Substitutions in a minibinder against the ferric uptake regulation protein

The binder covered the extended N-terminal segment of the bacterial ferric uptake regulation protein, one face of the following helix, and a loop farther along the chain.

Target sequence: MLLKAMTNSRNTIQRQLVLSAVRQLQNHPTADEVYQEVQKNCPTISRATVYRNLKLLAEEGEIRLRNISGSPERYDHICSNHYHLRCEQCGKVMDVEMPYMASLDEEVRKRNKYLIKSHDLTFVGLCPECAKKKH

Starting binder, 94 residues: GEDDDDDDLSLLVTIKVEDGKPSALISLTHRGVTNTYPGKVEKISPDRIRITLNGLLAFVADLKARKLYFIQPDMPVYSDKFKNVPGVMPYDLN

Modelled complex:
Amino acid sequence: MLLKAMTNSRNTIQRQLVLSAVRQLQNHPTADEVYQEVQKNCPTISRATVYRNLKLLAEEGEIRLRNISGSPERYDHICSNHYHLRCEQCGKVMDVEMPYMASLDEEVRKRNKYLIKSHDLTFVGLCPECAKKKH
Amino acid sequence: GEDDDDDDLSLLVTIKVEDGKPSALISLTHRGVTNTYPGKVEKISPDRIRITLNGLLAFVADLKARKLYFIQPDMPVYSDKFKNVPGVMPYDLN
């Protein structure tokens, strides 16, 4: 028995390739890293298409754009507020396992008249692999 | 430009069942270039299989209903409720 289905919904296929690439590249990929991953199965895909889909996915809340100091813009499949470590040796960006510290937002509110929605923290140090190499 | 060429993207899923054993090929055509990959096939039930391309694209084929559903990878598909998830797109299997 032989069965075939053809799809012509280009936006759905391209969007899913980009989304899946972000989810598979667990190092908070840059746009260029996502492009390289998608190219493996779609060699003719353009950078513009990948970047447009990253923007759309972030606008839709499927992924989150992270601005990490000292690093290109990165994309995170985890959209909840959490913290990151940037390794100053290899440049990896890793999740930090701790609860969101809403008390920092509250301390700023107590001392100022700002409307505080959230905050970001990036720790700078060495990832486990780079820390092991240092003596 | 490159935006015009993106309108040519298409995907063909081919399913072959021999001696009760399903296999799948996934062909991605973009800008006149076709790349064909073996799909990883996983039986869900007697008439239903999951097909994945390298963890990037996923489908459920209902061989009795002759329908293919485009789904997110790792989506739970144990019940018919997956059909109601936003973004799940049905296609005819011919």

The binder's first strand paired with target residues M1 to T7. Its L9, L56, L57 and F70 lay against the target helix from T12 to Q24, while its H30, V33 and Y37 met the target loop from N41 to T44. All structures were predicted, and every statement about binding was inferred from them without measurement. Substituted positions always belong to the binder, and the parent is the best design up to that point.

The first variant changed N to Q at position 94, where the binder's C-terminus made a backbone hydrogen bond with target K4. Predicted binding was unchanged. Q94 kept the bond, as expected of a contact that uses no side chain atoms, and the starting design remained the parent.

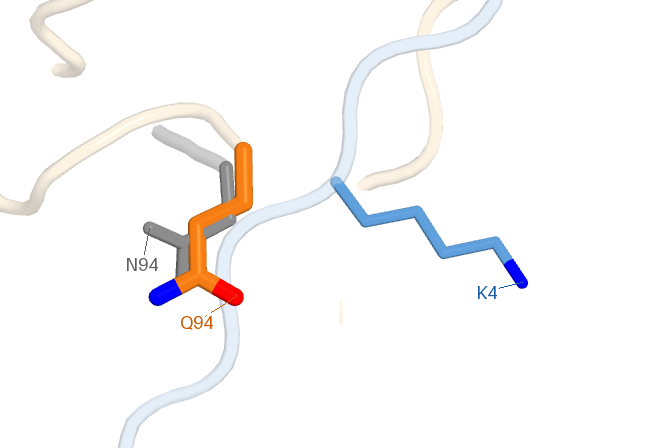
N to Q at position 94 beside target K4, with the old side chain gray, the new one orange and target residues blue. Here and below, any dashes link polar atoms that lie close in one sampled model; the text follows the consensus of the predictions, so the two can differ.

Next came V to I at position 13 and L to F at position 93. V13 paired with the backbone of target A5, and L93 rested against target L3, K4 and A5. Predicted affinity held steady. Both replacements kept those contacts, suggesting room for somewhat larger hydrophobic groups.

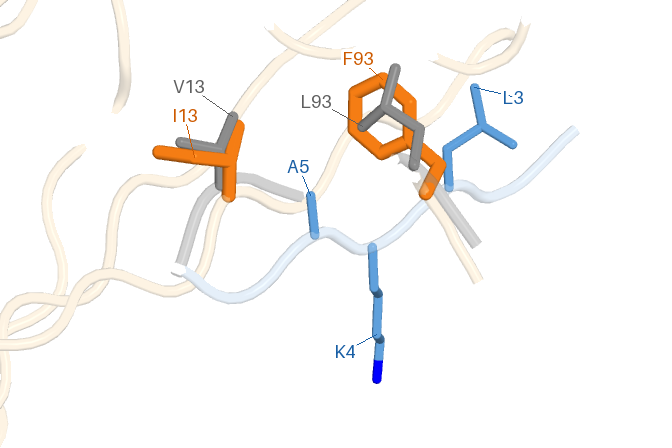
V to I at position 13 and L to F at position 93, with target L3, K4 and A5.

V to A at position 13 was combined with V to I at position 17. Both valines sat in the pairing strand, opposite target A5 and M1 respectively. The modelled interaction was about as strong as before. The backbone bonds survived and I17 still touched M1, so the pairing apparently tolerated modest changes in size.

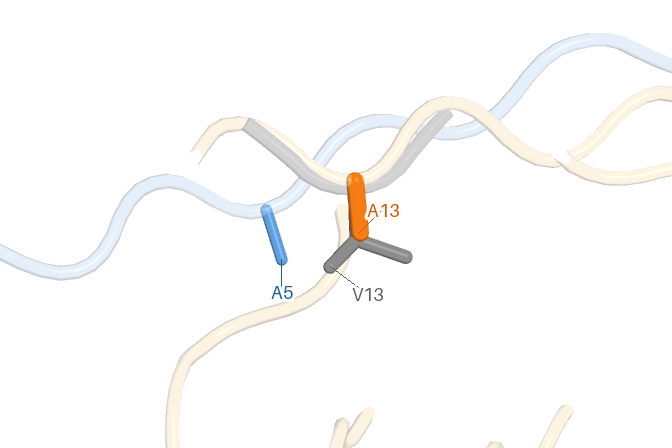
V to A at position 13, with target A5.

Another variant carried S to M at position 10 and L to Q at position 93. S10 only grazed target M6, T7, N8 and I13, whereas L93 covered target L3 to A5. Predicted affinity decreased. M10 reached target M6, but Q93 had no lasting contact, and the binder's Y91 and N94 lost their hold on target T7 and K4. A polar residue may have released the binder's tail, although the methionine could not be excluded as a cause.

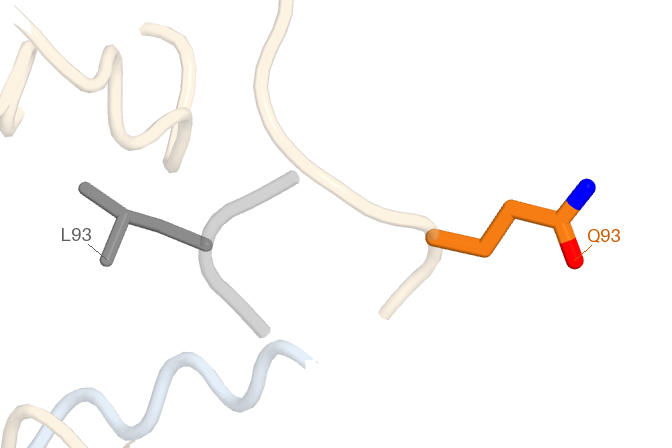
L to Q at position 93, with the old binder laid onto the new pose and no target residue close enough to draw.

S to D at position 10, at the fringe of the interface, was tried with R to Y at position 66, which lay against target L3. Predicted binding stayed level. D10 made no persistent contact, and the ring of Y66 took over against L3, a contact that apparently needed no positive charge.

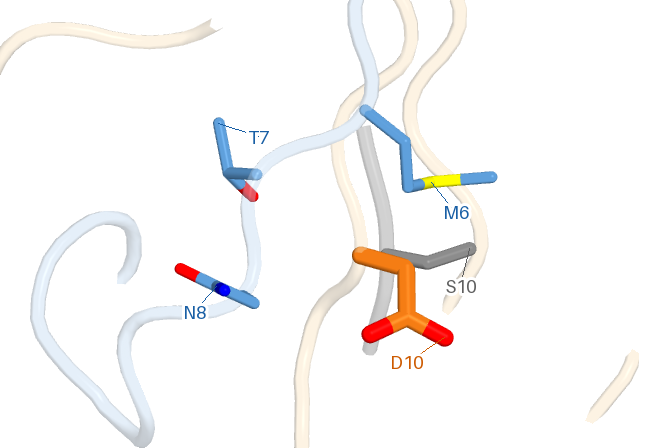
S to D at position 10, with target M6, T7 and N8.

V to Y at position 13, opposite target A5, was paired with Q to W at position 72, a loop residue that skimmed target Q16, L19 and R23. The pair was predicted to destabilize the complex. The binder could not be placed reliably, leaving no contacts to interpret. Either large ring might have been hard to accommodate.

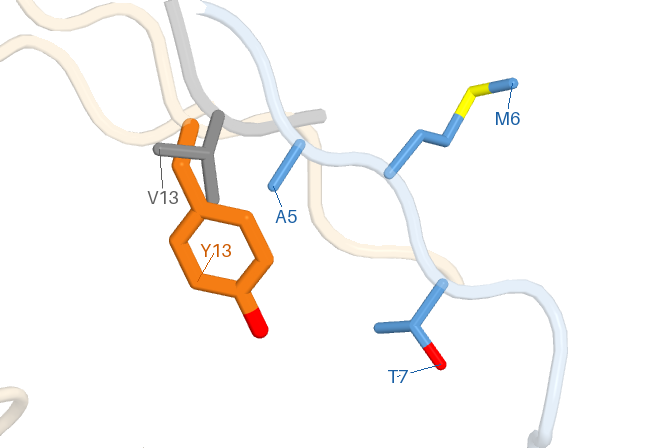
V to Y at position 13, with target A5, M6 and T7.

The next substitutions were L to I at position 9 and L to A at position 11. L9 touched target I13 and Q14, and L11 met target T7 through both backbone and side chain. Predicted affinity increased. I9 additionally reached target C42, while A11 added hydrogen bonding to T7 and touched I13. The binder's D8 also bonded to the backbone of target N11. The reshaped pair may have seated more closely between the target's strand, helix and loop, and both substitutions were carried forward.

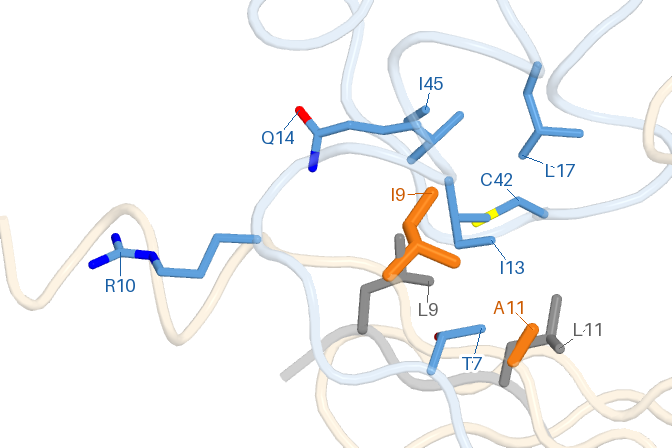
L to I at position 9 and L to A at position 11, with target residues including T7, I13, Q14 and C42.

On this new parent, S to T at position 10 accompanied F to S at position 70. S10 brushed target T7, and F70 lay across target T12, I13 and Q16. Predicted binding was unchanged. The threonine stayed peripheral, and S70 retained only a faint contact with T12. The contacts did not explain why losing the ring cost so little.

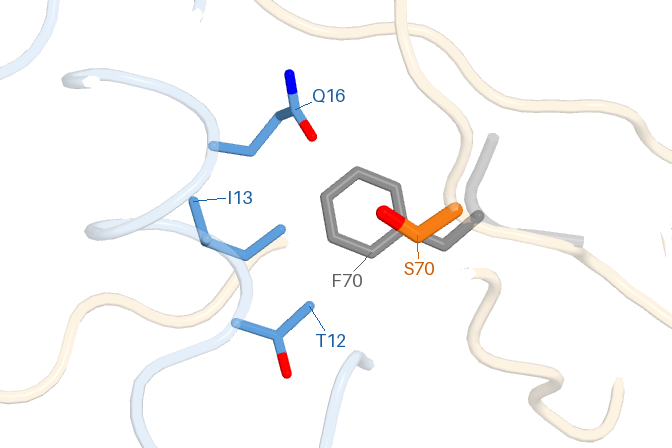
F to S at position 70, with target T12, I13 and Q16.

Q to D at position 72 was made together with M to E at position 89. In this parent Q72 hydrogen-bonded to target R23, while M89 had no regular partner. The modelled interaction got stronger. D72 formed a salt bridge with R23, and the binder's neighboring P73 and D74 settled against target Q16 and R23. E89 stayed clear of the target. Charge pairing was the likelier explanation, though it was not tested alone, and both substitutions entered the parent.

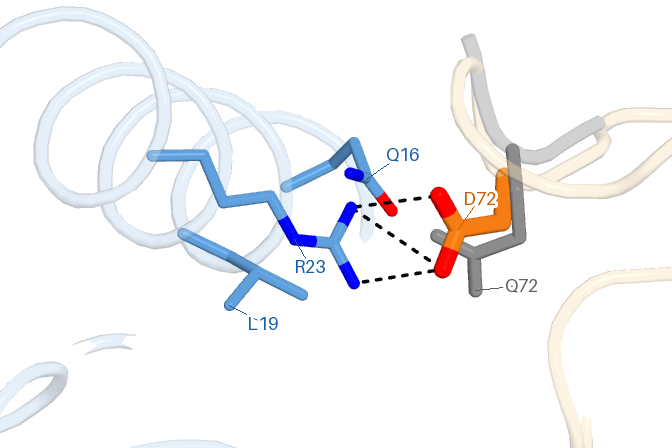
Q to D at position 72, with target Q16, L19 and R23.

A single substitution followed, L to F at position 57, where the leucine sat against I13, Q16 and L17 of the target helix. Predicted binding was reduced. F57 kept Q16 and L17 but lost I13, and the binder's L56 slipped off target Q24. A flat, rigid ring probably fitted this face less well than a branched aliphatic chain.

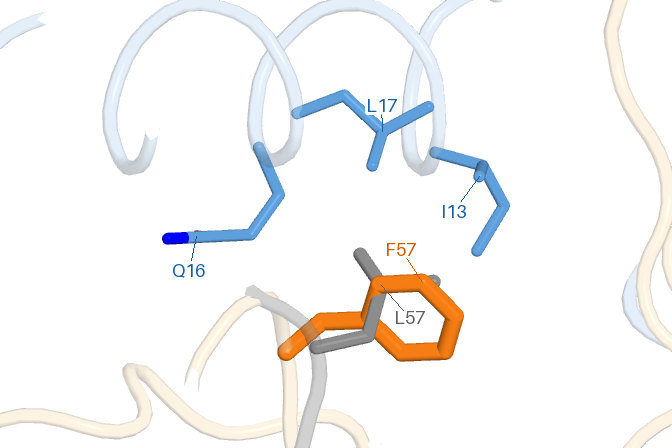
L to F at position 57, with target I13, Q16 and L17.

The next variant combined A to G at position 11 with L to Y at position 57. Both old side chains touched target I13, and A11 also bonded to target T7. Predicted affinity decreased sharply. G11 kept its hydrogen bonds but lost I13, as did the binder's F70, although Y57 retained the leucine's partners. Glycine may have loosened the strand and compounded the cost of another ring at position 57.

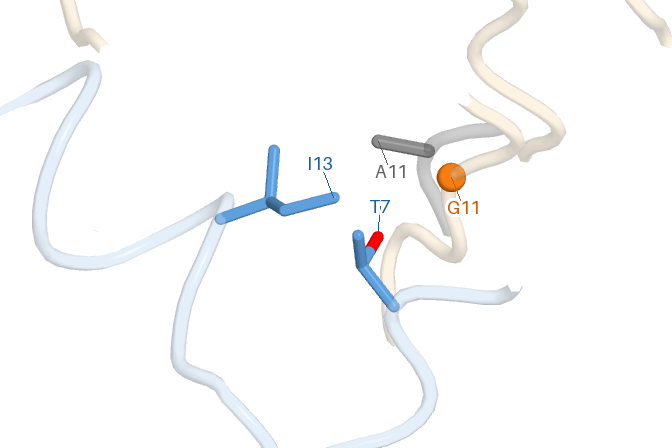
A to G at position 11, with target T7 and I13.

A to L at position 11, beside target T7 and I13, was joined by L to A at position 56, which contacted target L17, S20 and Q24. The modelled interaction neither strengthened nor weakened. L11 kept the alanine's contacts, while A56 retained only the backbone bond to S20. New hydrogen bonds from the binder's N54 and G55 to target N41 and Q24 may have compensated. The result also hinted that the earlier gain did not depend on alanine at position 11.

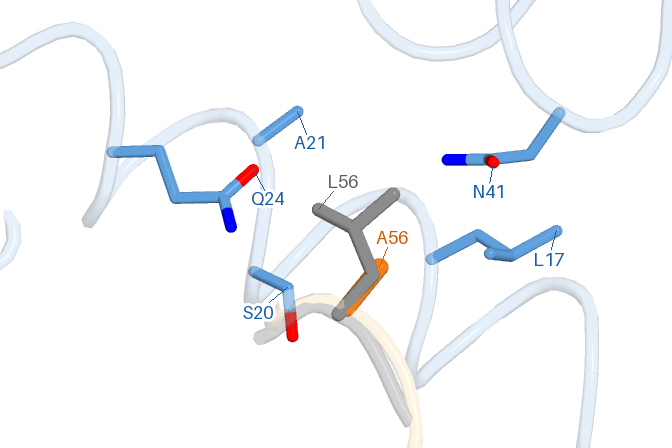
L to A at position 56, with target L17, S20, A21, Q24 and N41.

V to L at position 17, opposite target M1, came with D to E at position 74, which formed a salt bridge with target R23. Predicted affinity was essentially the same. The leucine preserved the M1 contacts, and E74 touched R23 without the bridge, perhaps at little cost because the binder's D72 already paired with that charge.

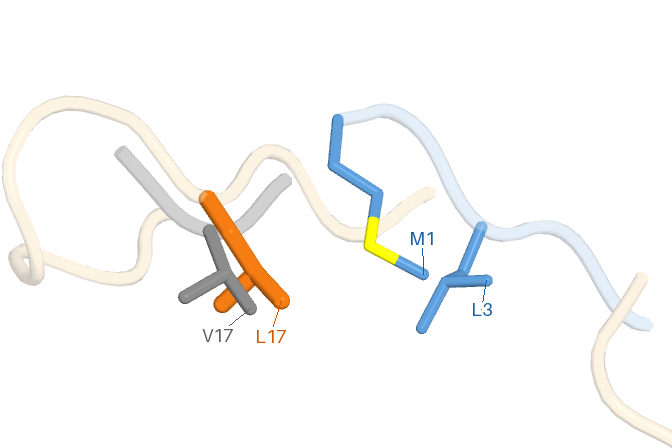
V to L at position 17, with target M1 and L3.

S to D at position 10 returned, this time with L to K at position 28. S10 lightly touched target T7, and L28 lightly touched target I13 and N41. The modelled interaction got weaker. K28 bonded to the backbone of N41, while the binder's Y37 and H30 lost their bonds to the backbone of target N41 and T44. Since D10 had been tolerated before, the lysine was the likelier cause, possibly by disturbing the fit against the target loop.

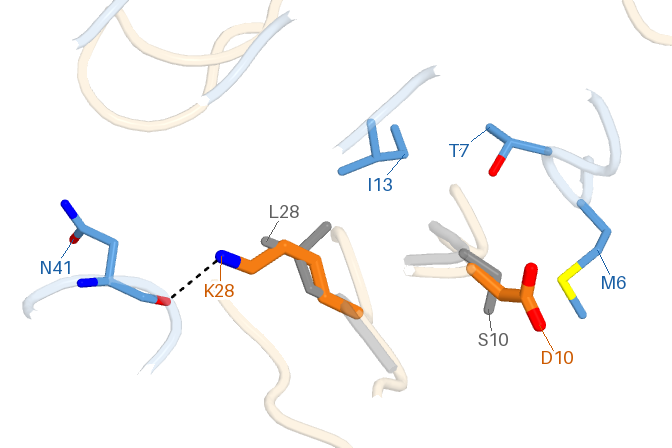
S to D at position 10 and L to K at position 28, with target M6, T7, I13 and N41.

D to W at position 7 was tested with F to I at position 59. D7 hydrogen-bonded to target T49, and F59 just reached target T7. Predicted binding was greatly reduced. W7 bonded through its backbone to target Q14 instead, I59 made no lasting contact, and the binder's H30 lost part of its grip on target T44 and I45. Tryptophan may have crowded a polar site, or isoleucine may have altered the binder's own packing.

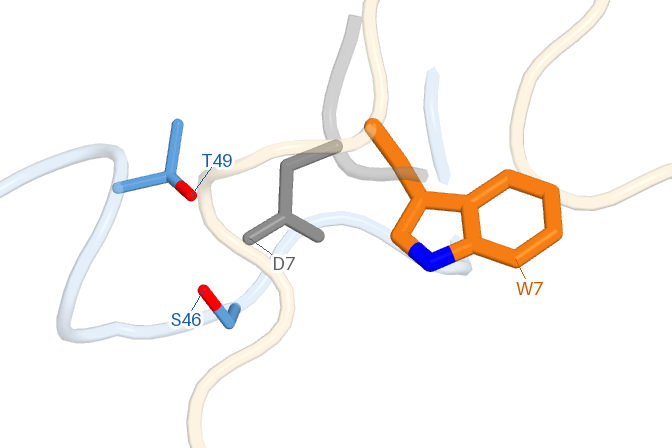
D to W at position 7, with target S46 and T49.

S to T at position 10, near target T7, was then combined with K to N at position 16, which leaned on target L2. Predicted affinity did not shift. The threonine again stayed marginal, and N16 only skimmed target M1 and L2. The binder's T14 picked up L2, perhaps covering the loss.

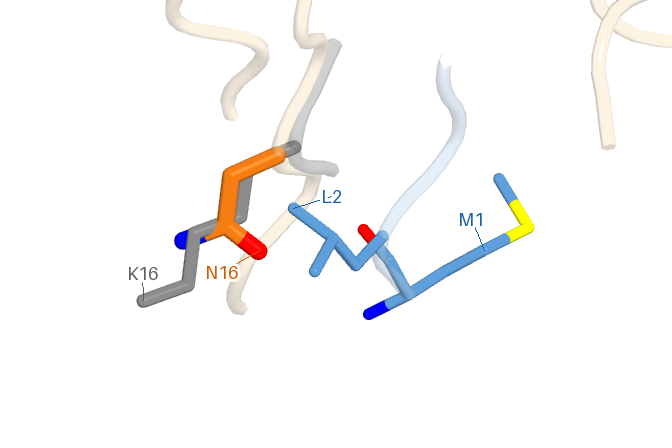
K to N at position 16, with target M1 and L2.

S to D at position 10 was also paired with D to L at position 74, exchanging the residues next to target T7 and R23. Predicted binding was unchanged. D10 remained at the fringe, and L74 lay against R23 with no charge to offer, further suggesting that the salt bridge from position 74 was dispensable.

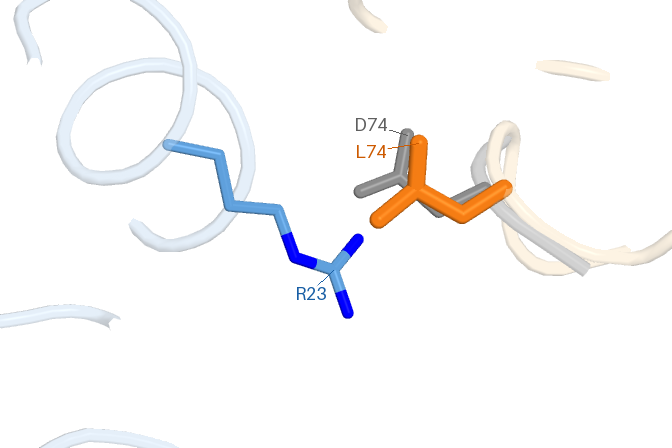
D to L at position 74, with target R23.

N to F at position 35 replaced a strand residue that had only glanced off target P43. This substitution was predicted to stabilize the complex. F35 lay against both P43 and T44, and the binder's G55 gained a backbone bond to target Q24. Aromatic rings stack well on proline, so the gain plausibly came from covering exposed nonpolar surface on the loop. The substitution was kept.

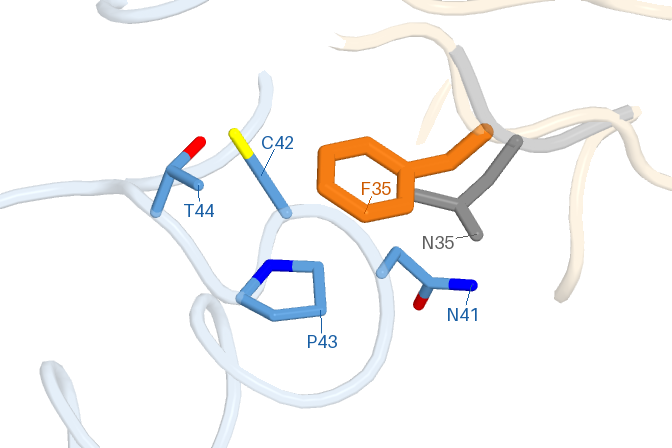
N to F at position 35, with target N41, C42, P43 and T44.

That variant was the best overall, with far better predicted binding than the start and a confidently modelled interface. It carried I9, A11, F35, D72 and E89.

Final binder: GEDDDDDDISALVTIKVEDGKPSALISLTHRGVTFTYPGKVEKISPDRIRITLNGLLAFVADLKARKLYFIDPDMPVYSDKFKNVPGVEPYDLN

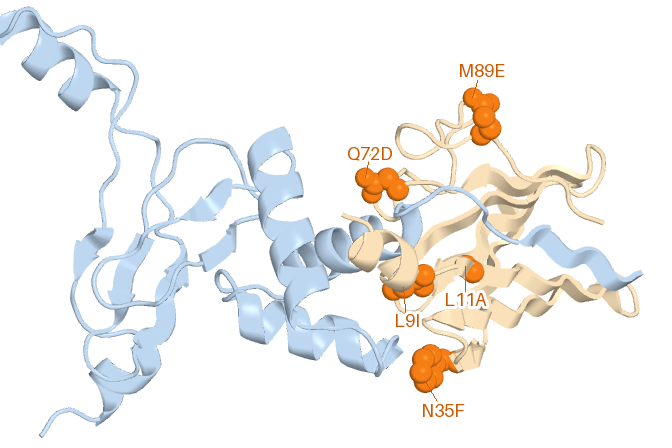
The final complex, with the target pale blue, the binder pale orange and side chains that differ from the start as orange spheres.

Taken together, the predictions favored a binder strand pairing with target M1 to T7 through positions 11, 13, 15 and 17, with small or aliphatic side chains, and a hydrophobic residue at position 93 covering the same segment. Against the target helix, they favored isoleucine at position 9 and leucine at position 57 near target I13, and an acid at position 72 facing target R23. At the target loop, they favored an aromatic ring at position 35 over target P43, with the binder's H30 and Y37 keeping their hydrogen bonds. Positions 10, 16, 56, 66, 70, 74 and 94 appeared more forgiving.

The predictions argued most directly against an aromatic ring at position 57. Glycine at 11, lysine at 28, glutamine at 93, isoleucine at 59 and large rings at 7, 13 or 72 also looked best avoided, though each was seen only alongside another substitution.